Designing a nanobody against a helical site on peptidase M20

The site on this Flavobacteriales peptidase M20 poses a problem of mixed chemistry. Its helices present leucine, isoleucine, methionine and phenylalanine among acidic and basic side chains, so a binder has to cover greasy surface while giving the neighbouring charges either a partner or access to water.

The target sequence, possibly a single domain of the protein: MEIPDKLKFEYLLSLDNHIETKGIDNRKETMKKIFEITKKIADLGFGEKDIHGITTDEEVYIKYEKWRKANNV

The starting nanobody: QVQLQESGGGLVQAGGSLRLSCAASGSTFNIPEMGWYRQAPGKEREFVAAILIGGRTNYADSVKGRFTISRDNAKNTVYLQMNSLKPEDTAVYYCAVFKSFGDAQLYWGQGTQVTVSS

Co-folded model of the target and the binder:
Amino acid sequence: MEIPDKLKFEYLLSLDNHIETKGIDNRKETMKKIFEITKKIADLGFGEKDIHGITTDEEVYIKYEKWRKANNV
Amino acid sequence: QVQLQESGGGLVQAGGSLRLSCAASGSTFNIPEMGWYRQAPGKEREFVAAILIGGRTNYADSVKGRFTISRDNAKNTVYLQMNSLKPEDTAVYYCAVFKSFGDAQLYWGQGTQVTVSS
Repeated sequence: MEIPDKLKFEYLLSLDNHIETKGIDNRKETMKKIFEITKKIADLGFGEKDIHGITTDEEVYIKYEKWRKANNV
Repeated sequence: QVQLQESGGGLVQAGGSLRLSCAASGSTFNIPEMGWYRQAPGKEREFVAAILIGGRTNYADSVKGRFTISRDNAKNTVYLQMNSLKPEDTAVYYCAVFKSFGDAQLYWGQGTQVTVSS
């Protein structure tokens, strides 16, 4: 059983937005978004290794970039 | 409660290098993000570099190409390799972490002074 693709994409987007944010207060807000997504993934029964695996999966990144274009994000 | 201890600061000539270290203790396992910030006298504290647990990094424009952030997840330690130092890099450098999910607060070290002489 895998993490739903939409949650994988939302996770990757939240990381991109956060890491590119440089203001201290703004970084707190973008970190909150990451935490919201990881909680959704955890509530489905997945662990930290599963979440980490999203960032190391080349096929996920290819789908993610297509998803970004389709959703104008 | 997480405790952060910076080390590696000091006085260095322009063009020189320093390597900062920051060890986190009493922390939760798998700290989501570790980073470096700096504050020069009379200025606001500013972002220098951050590294996520998955290895993604970013840098302030003023340090790109000169500074490299890295982390050792087993030791909960973050490093900042600072090359080609300029007098403008003079500041107190602070280690900071986001220590866990559900707590989007930065936890700060006490800072280490870096002074770059011309």

All structures and outcomes here come from computation, and none from experiment. Numbering is sequential along each chain and follows no antibody scheme.

In the starting model, the binder's CDR3 lies against the target's M31 and F35, and CDR2 covers target L15 and I19. Binder E33 in CDR1 pairs with target R27, while the framework meets target K22 and I24. Each variant is made from the baseline, meaning the best design so far. Substituted residues are always the binder's, and the residues they touch are the target's.

1. T57P, F98D and A104P alter a CDR2 threonine that grazes target I19 and two CDR3 residues: F98, packed against H18, R27, K28 and M31, and A104, against M31, K32 and F35. In predicted binding, the advantage goes to the baseline. P57 still grazes I19, but D98 keeps only M31 and P104 hardly reaches it. Lost hydrophobic packing is the likely cost.

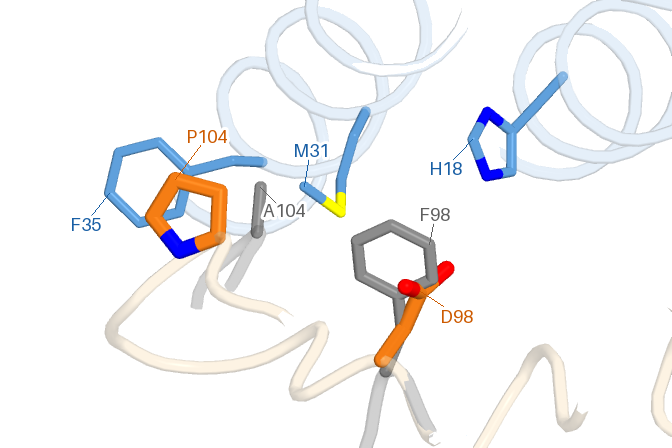
F98D and A104P beside target H18, M31 and F35, with old side chains in gray, new ones in orange and target residues in blue. Only one of the repeated predictions is pictured each time, with dashes for its possible hydrogen bonds; the text follows the consensus of the predictions, so the two can differ.

2. N30V, F98E and F101T replace a hydrogen bond partner of target E48 in CDR1, the ring over M31, and a second CDR3 ring on F35 and T38. They make for a much worse predicted binder. The variant finds no reliable pose, so I can only suspect that removing both rings strips too much nonpolar surface from CDR3.

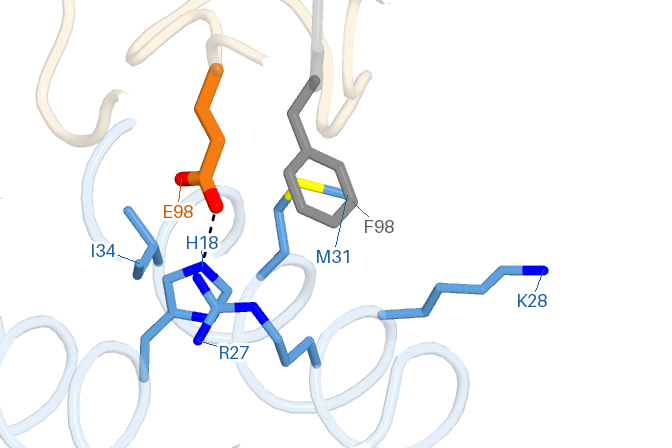
F98E with target H18, R27, K28, M31 and I34.

3. A50N and G102I enlarge two small residues, one in CDR2 brushing target I19 and R27, the other in CDR3 brushing F35. The pair weakens predicted binding. The model cannot place this variant with confidence, which leaves no contacts to explain the loss.

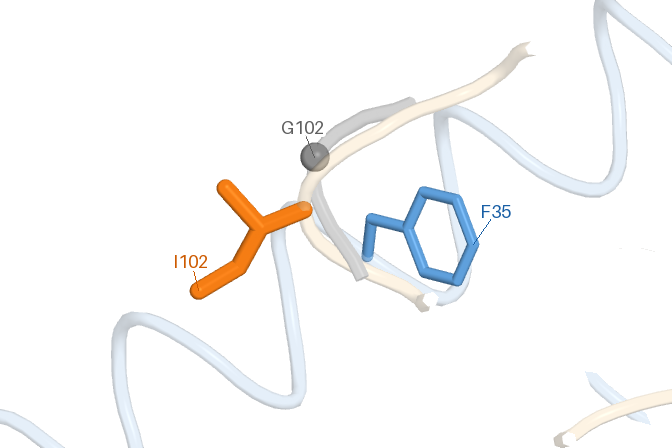
G102I near target F35, with the variant laid onto the earlier design's pose.

4. G54V, F98Y and L106K change a CDR2 glycine with no stable partner, the ring spanning target H18, R27, K28 and M31, and a CDR3 leucine skimming I24 and K28. The computed comparison favors the baseline. V54 reaches T55, Y98 sits on M31 and F35, and K106 holds nothing steadily. Binder A104 also loses M31 and K32, suggesting that CDR3 is seated less well.

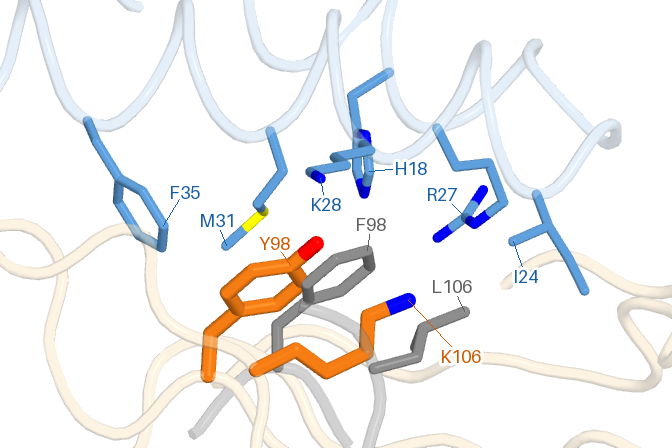
F98Y and L106K with target H18, I24, R27, K28, M31 and F35.

5. E33D shortens the acid that bonds to target H18 and R27, N58D charges the CDR2 amide that bonds to the I19 backbone, and F98G removes the ring on M31. The result is a worse binder in the prediction. No dependable pose emerges, and with three contact points disturbed at once, any of them could be responsible.

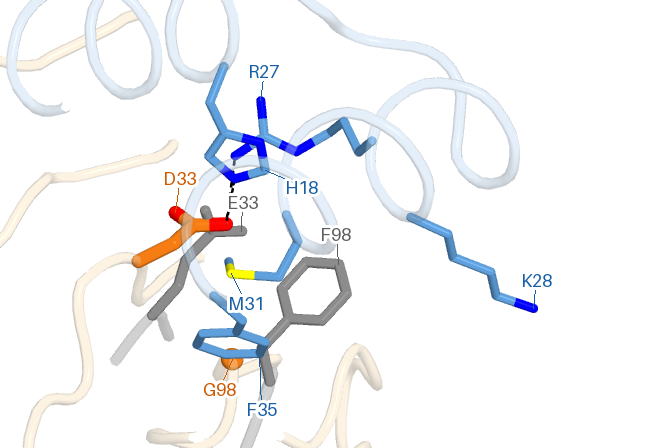
E33D and F98G with target H18, R27, K28, M31 and F35.

6. P32A replaces a CDR1 proline with no lasting contact, and S100M a CDR3 serine at the edge of target F35. They have essentially no effect on predicted binding, and the baseline stays. M100 packs against I51 and H52 and bonds through its backbone to T38, while binder R56 gains a salt bridge to E20. The contacts do not explain why these additions bring no benefit.

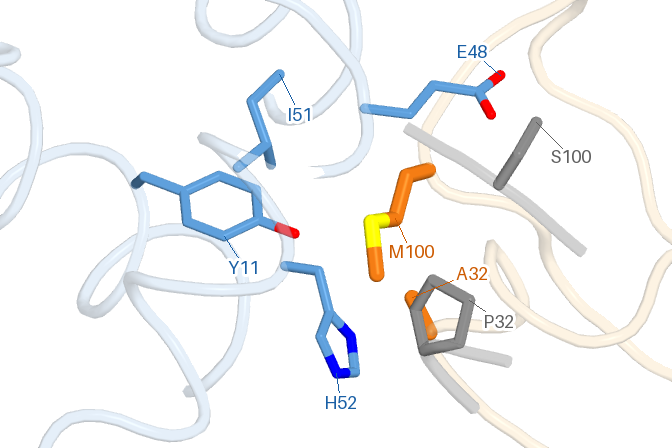
S100M and P32A with target Y11, E48, I51 and H52.

7. N58Y alone replaces the asparagine that rests on target I19 and hydrogen bonds to its backbone. For modelled binding, the baseline comes out ahead. Tyrosine keeps the packing but loses the bond, and the backbone of binder Y59 lets go of K22. A ring apparently cannot make up for these polar links where the target's helix runs into a loop.

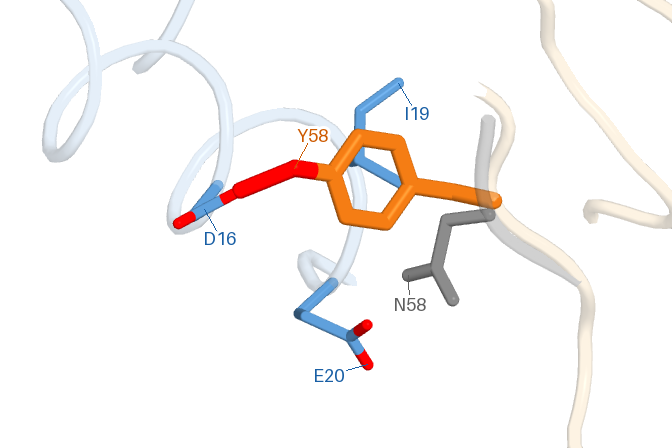
N58Y beside target D16, I19 and E20.

8. E33Y puts an aromatic ring in place of the glutamate that hydrogen bonds to target H18 and forms a salt bridge with R27. This makes for a far worse predicted binder, with no convincing pose. Since the substitution stands alone, I read E33 as an anchor: tyrosine is bulkier and has no negative charge to offer the arginine.

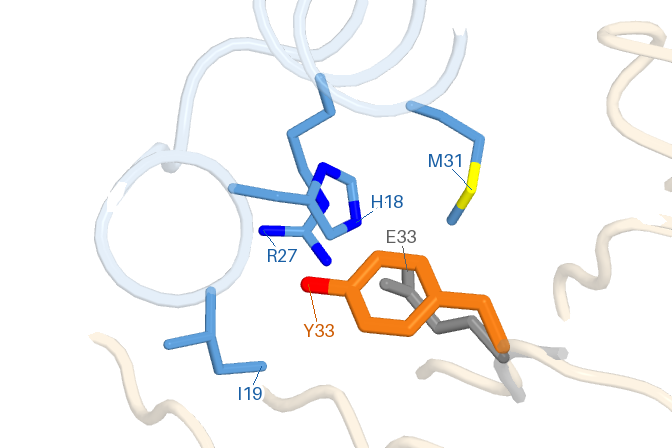
E33Y laid onto the earlier design's pose, with target H18, I19, R27 and M31.

9. R56K exchanges the CDR2 base paired with target D16, and F101W enlarges the ring on F35 and T38. Computed binding is about unchanged, and neither is kept. K56 preserves the salt bridge and W101 lies against L15, M31, I34 and T38, while binder L52 loses L15. Both positions seem to accept similar chemistry, although a gain could be masking a loss.

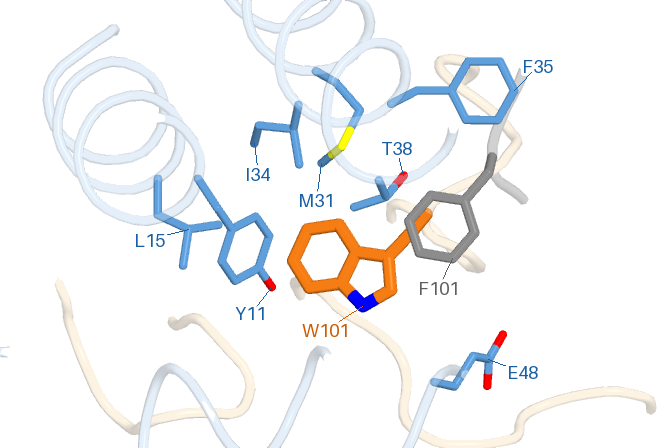
F101W among target Y11, L15, M31, I34, F35, T38 and E48.

10. F29S in CDR1 and K99S in CDR3 shrink two residues that have no steady hold on the target. In predicted binding, the advantage goes to the variant, which becomes the baseline. S99 just brushes F35, S29 stays free, and binder N30 adds packing against E48. Such small changes explain little, though the loops may settle more easily without two large, unengaged side chains.

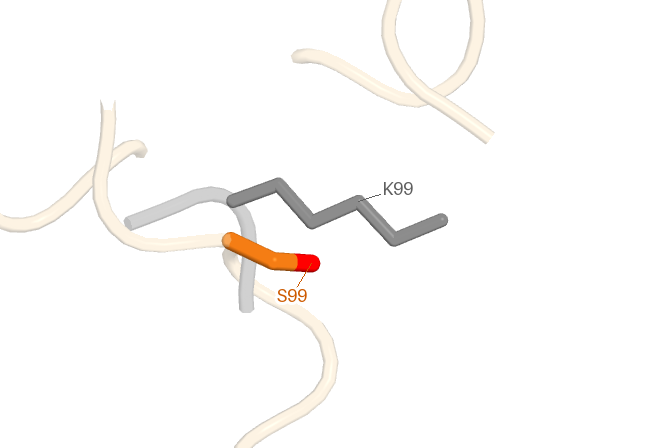
K99S, with no target residue close enough to be drawn.

11. D103N neutralizes a CDR3 aspartate in glancing contact with target F35. It makes for a worse binder in the model. N103 grazes K32 instead, and binder L106 gains packing on K28, neither of which accounts for the loss. Possibly the negative charge is useful at a distance, given the target's nearby K28 and K32.

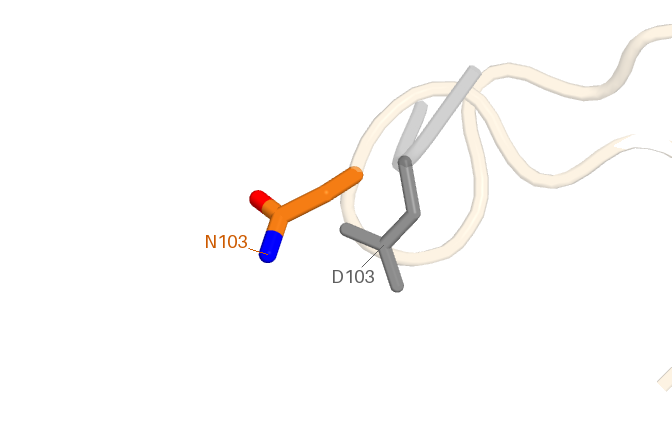
D103N, with no target residue within drawing range.

12. A50Y places a large ring where alanine only just reaches target I19 and R27. It improves predicted binding and joins the baseline. Y50 packs against both residues and hydrogen bonds to R27, plausibly filling spare room. Binder N30 and F98 gain contact with F35, and binder P32 with I34. These gains apparently outweigh the hydrogen bonds lost from binder N30 to E48 and from binder Y37 to R27.

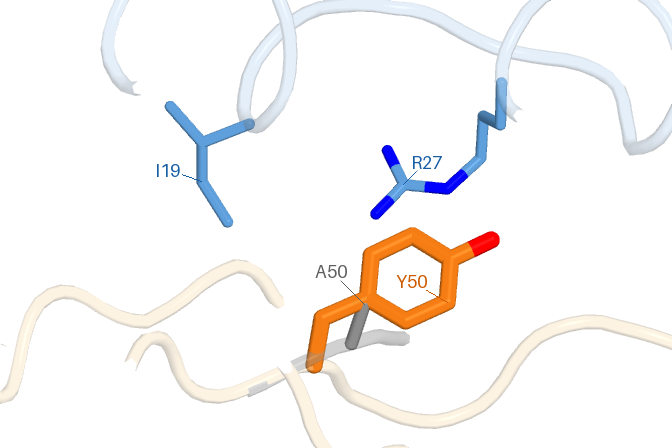
A50Y beside target I19 and R27.

13. S99L and S100V make two CDR3 serines hydrophobic, the first lightly touching target F35 and the second packed against it. The computed comparison favors the baseline by a wide margin. V100 stays on F35, L99 finds no stable partner, and binder N30 and P32 both lose F35. The added bulk may be displacing CDR1 from this helix.

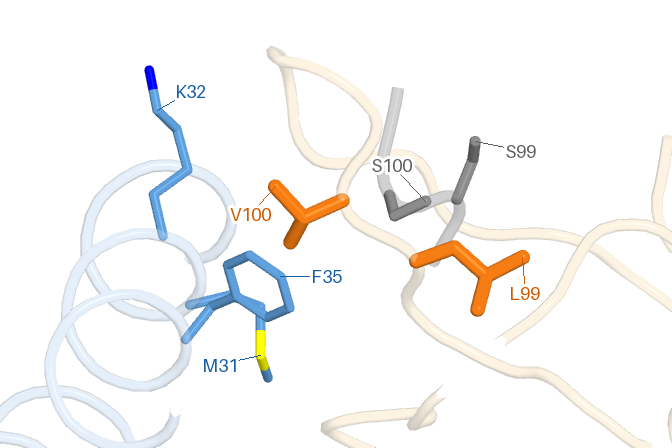
S99L and S100V with target M31, K32 and F35.

14. G54R and G102L give side chains to two glycines, one in CDR2 grazing target T55 and one in CDR3 with no regular contact. They make for a far worse predicted binder. The pose is too uncertain to read, but this baseline may lack room for one or both side chains.

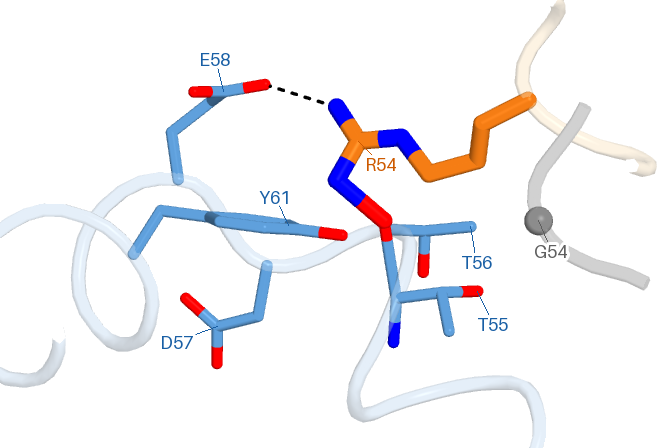
G54R with target T55, T56, D57, E58 and Y61.

15. S100T adds a methyl group to the serine on target F35, and A104P replaces the alanine nestled against M31, K32 and F35. Together they sharply weaken modelled binding, and no trustworthy pose remains. Proline removes a backbone NH and both new residues restrict the backbone, so CDR3 may be unable to take the shape it needs.

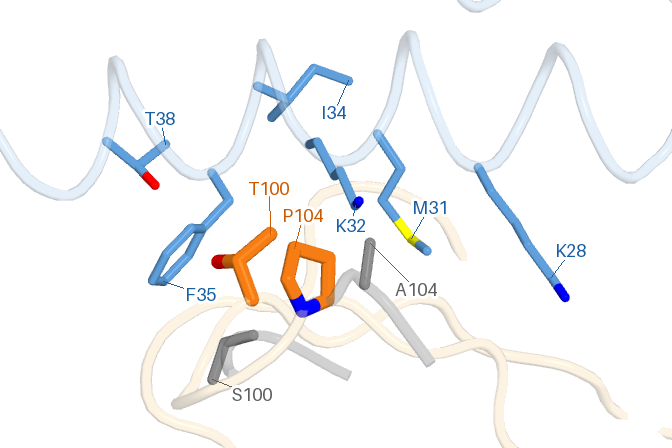
S100T and A104P with target K28, M31, K32, I34, F35 and T38.

16. D103G removes the acid that now skims target K28 and K32, and A104S adds a hydroxyl to the alanine on M31, K32 and F35. In predicted binding, the baseline holds a large advantage. S104 keeps the same neighbours, G103 has no steady ones, and binder F98 loses F35. Losing the charge would fit the result for D103N, but a floppier loop or a hydroxyl against nonpolar surface could also contribute.

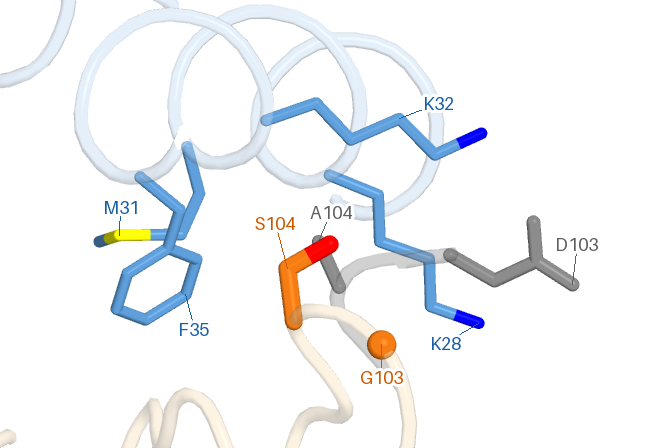
D103G and A104S with target K28, M31, K32 and F35.

17. Y50A takes away the ring on target I19 and R27, while G54R and G102L again replace the glycine near T55 and the unengaged glycine in CDR3. The three make for a far better predicted binder, and this becomes the baseline. The pose shifts. R54 hydrogen bonds to the T55 backbone, forms a salt bridge with E58 and lies against Y61, whereas L102 merely brushes F35. Binder Y37 regains its bond to R27, and the backbone of binder S29 bonds to H52. This design differs from variant 14 only at position 50, so that residue decides how the other two substitutions fare together. Alanine probably allows a seating in which arginine reaches its partners and which tyrosine obstructs.

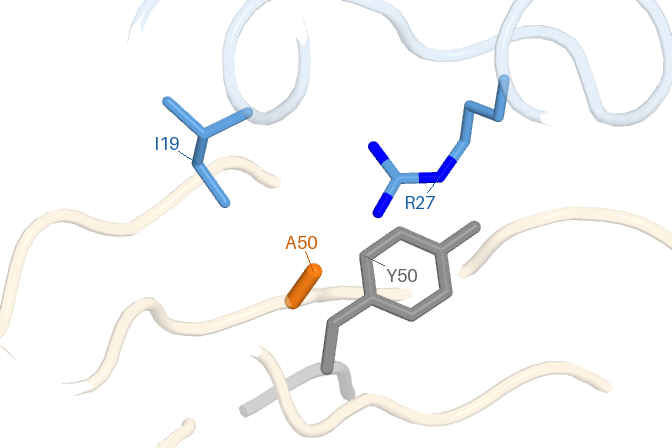
Y50A beside target I19 and R27.

18. N58Q lengthens the amide that bonds to the backbone of target I19 and now packs against I19 and K22. It has no appreciable effect on predicted binding and is not carried forward. Q58 retains those contacts and adds a bond to the E20 backbone. Keeping the amide and its link to I19 seems to be enough.

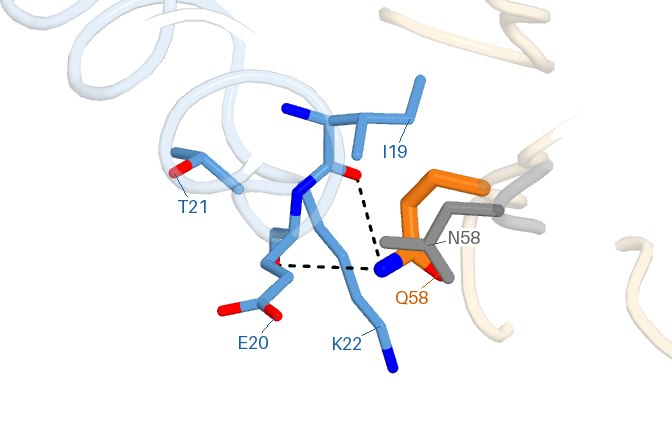
N58Q with target I19, E20, T21 and K22.

19. N58K swaps the same amide, on target I19 and K22, for a long, positively charged side chain. Computed binding favors the baseline. K58 still touches I19 and forms a salt bridge with E20, but the backbone bond is gone, and hydrogen bonds to target Y11 and T38 rearrange elsewhere. As with tyrosine, the lost bond to I19 is the likely cost, and a new ion pair does not appear to repay it.

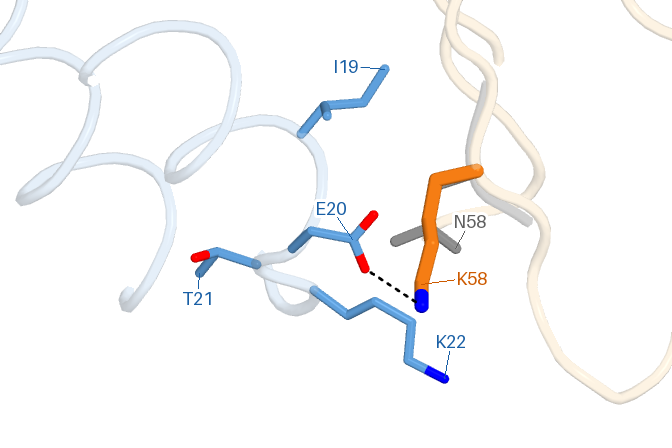
N58K with target I19, E20, T21 and K22.

The best design overall is variant 17, which carries F29S, G54R, K99S and G102L and is predicted to bind far better than the start, with a confidently modelled interface.

Its sequence: QVQLQESGGGLVQAGGSLRLSCAASGSTSNIPEMGWYRQAPGKEREFVAAILIRGRTNYADSVKGRFTISRDNAKNTVYLQMNSLKPEDTAVYYCAVFSSFLDAQLYWGQGTQVTVSS

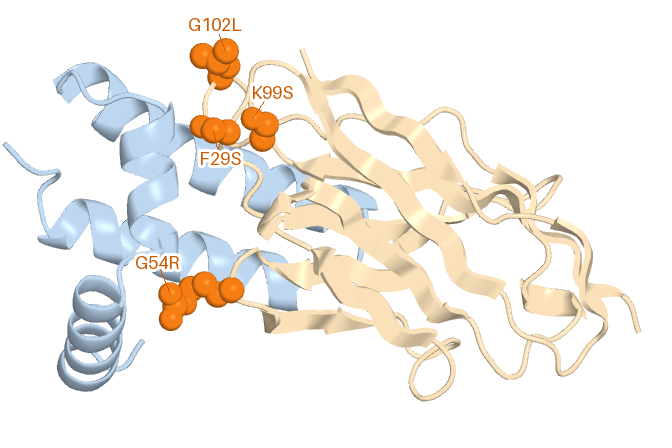
The whole final complex, with the target in pale blue, the binder in pale orange and the side chains that differ from the start as orange spheres.

The predictions favor a binder with well-placed polar anchors around its hydrophobic contacts. The clearest are a glutamate at binder position 33 for target H18 and R27, and an amide at 58, either asparagine or glutamine, for the backbone of target I19. Arginine at 54 suits target T55, E58 and Y61, although its benefit appears only together with L102 and with alanine at 50. A base at 56 pairs with target D16. The binder's Y37, F47, L52 and D61, which are never varied, complete the contacts with target L15, I19, K22, I24 and R27.

In CDR3, the models prefer phenylalanine at 98 and alanine at 104 against the helix bearing target M31 and F35, along with serines at 99 and 100, an aromatic ring at 101 and aspartate at 103. Of these, only the aspartate is tested on its own. The predictions argue against replacing the polar anchors with rings, putting lysine at 58 or neutralizing 103. On the weaker evidence of combined substitutions, they also disfavor acids at 98, valine or threonine at 100 and proline at 104. Bulk at 50 depends on the rest of the design: tyrosine helps predicted binding while 54 and 102 are glycines, but is best avoided alongside R54 and L102.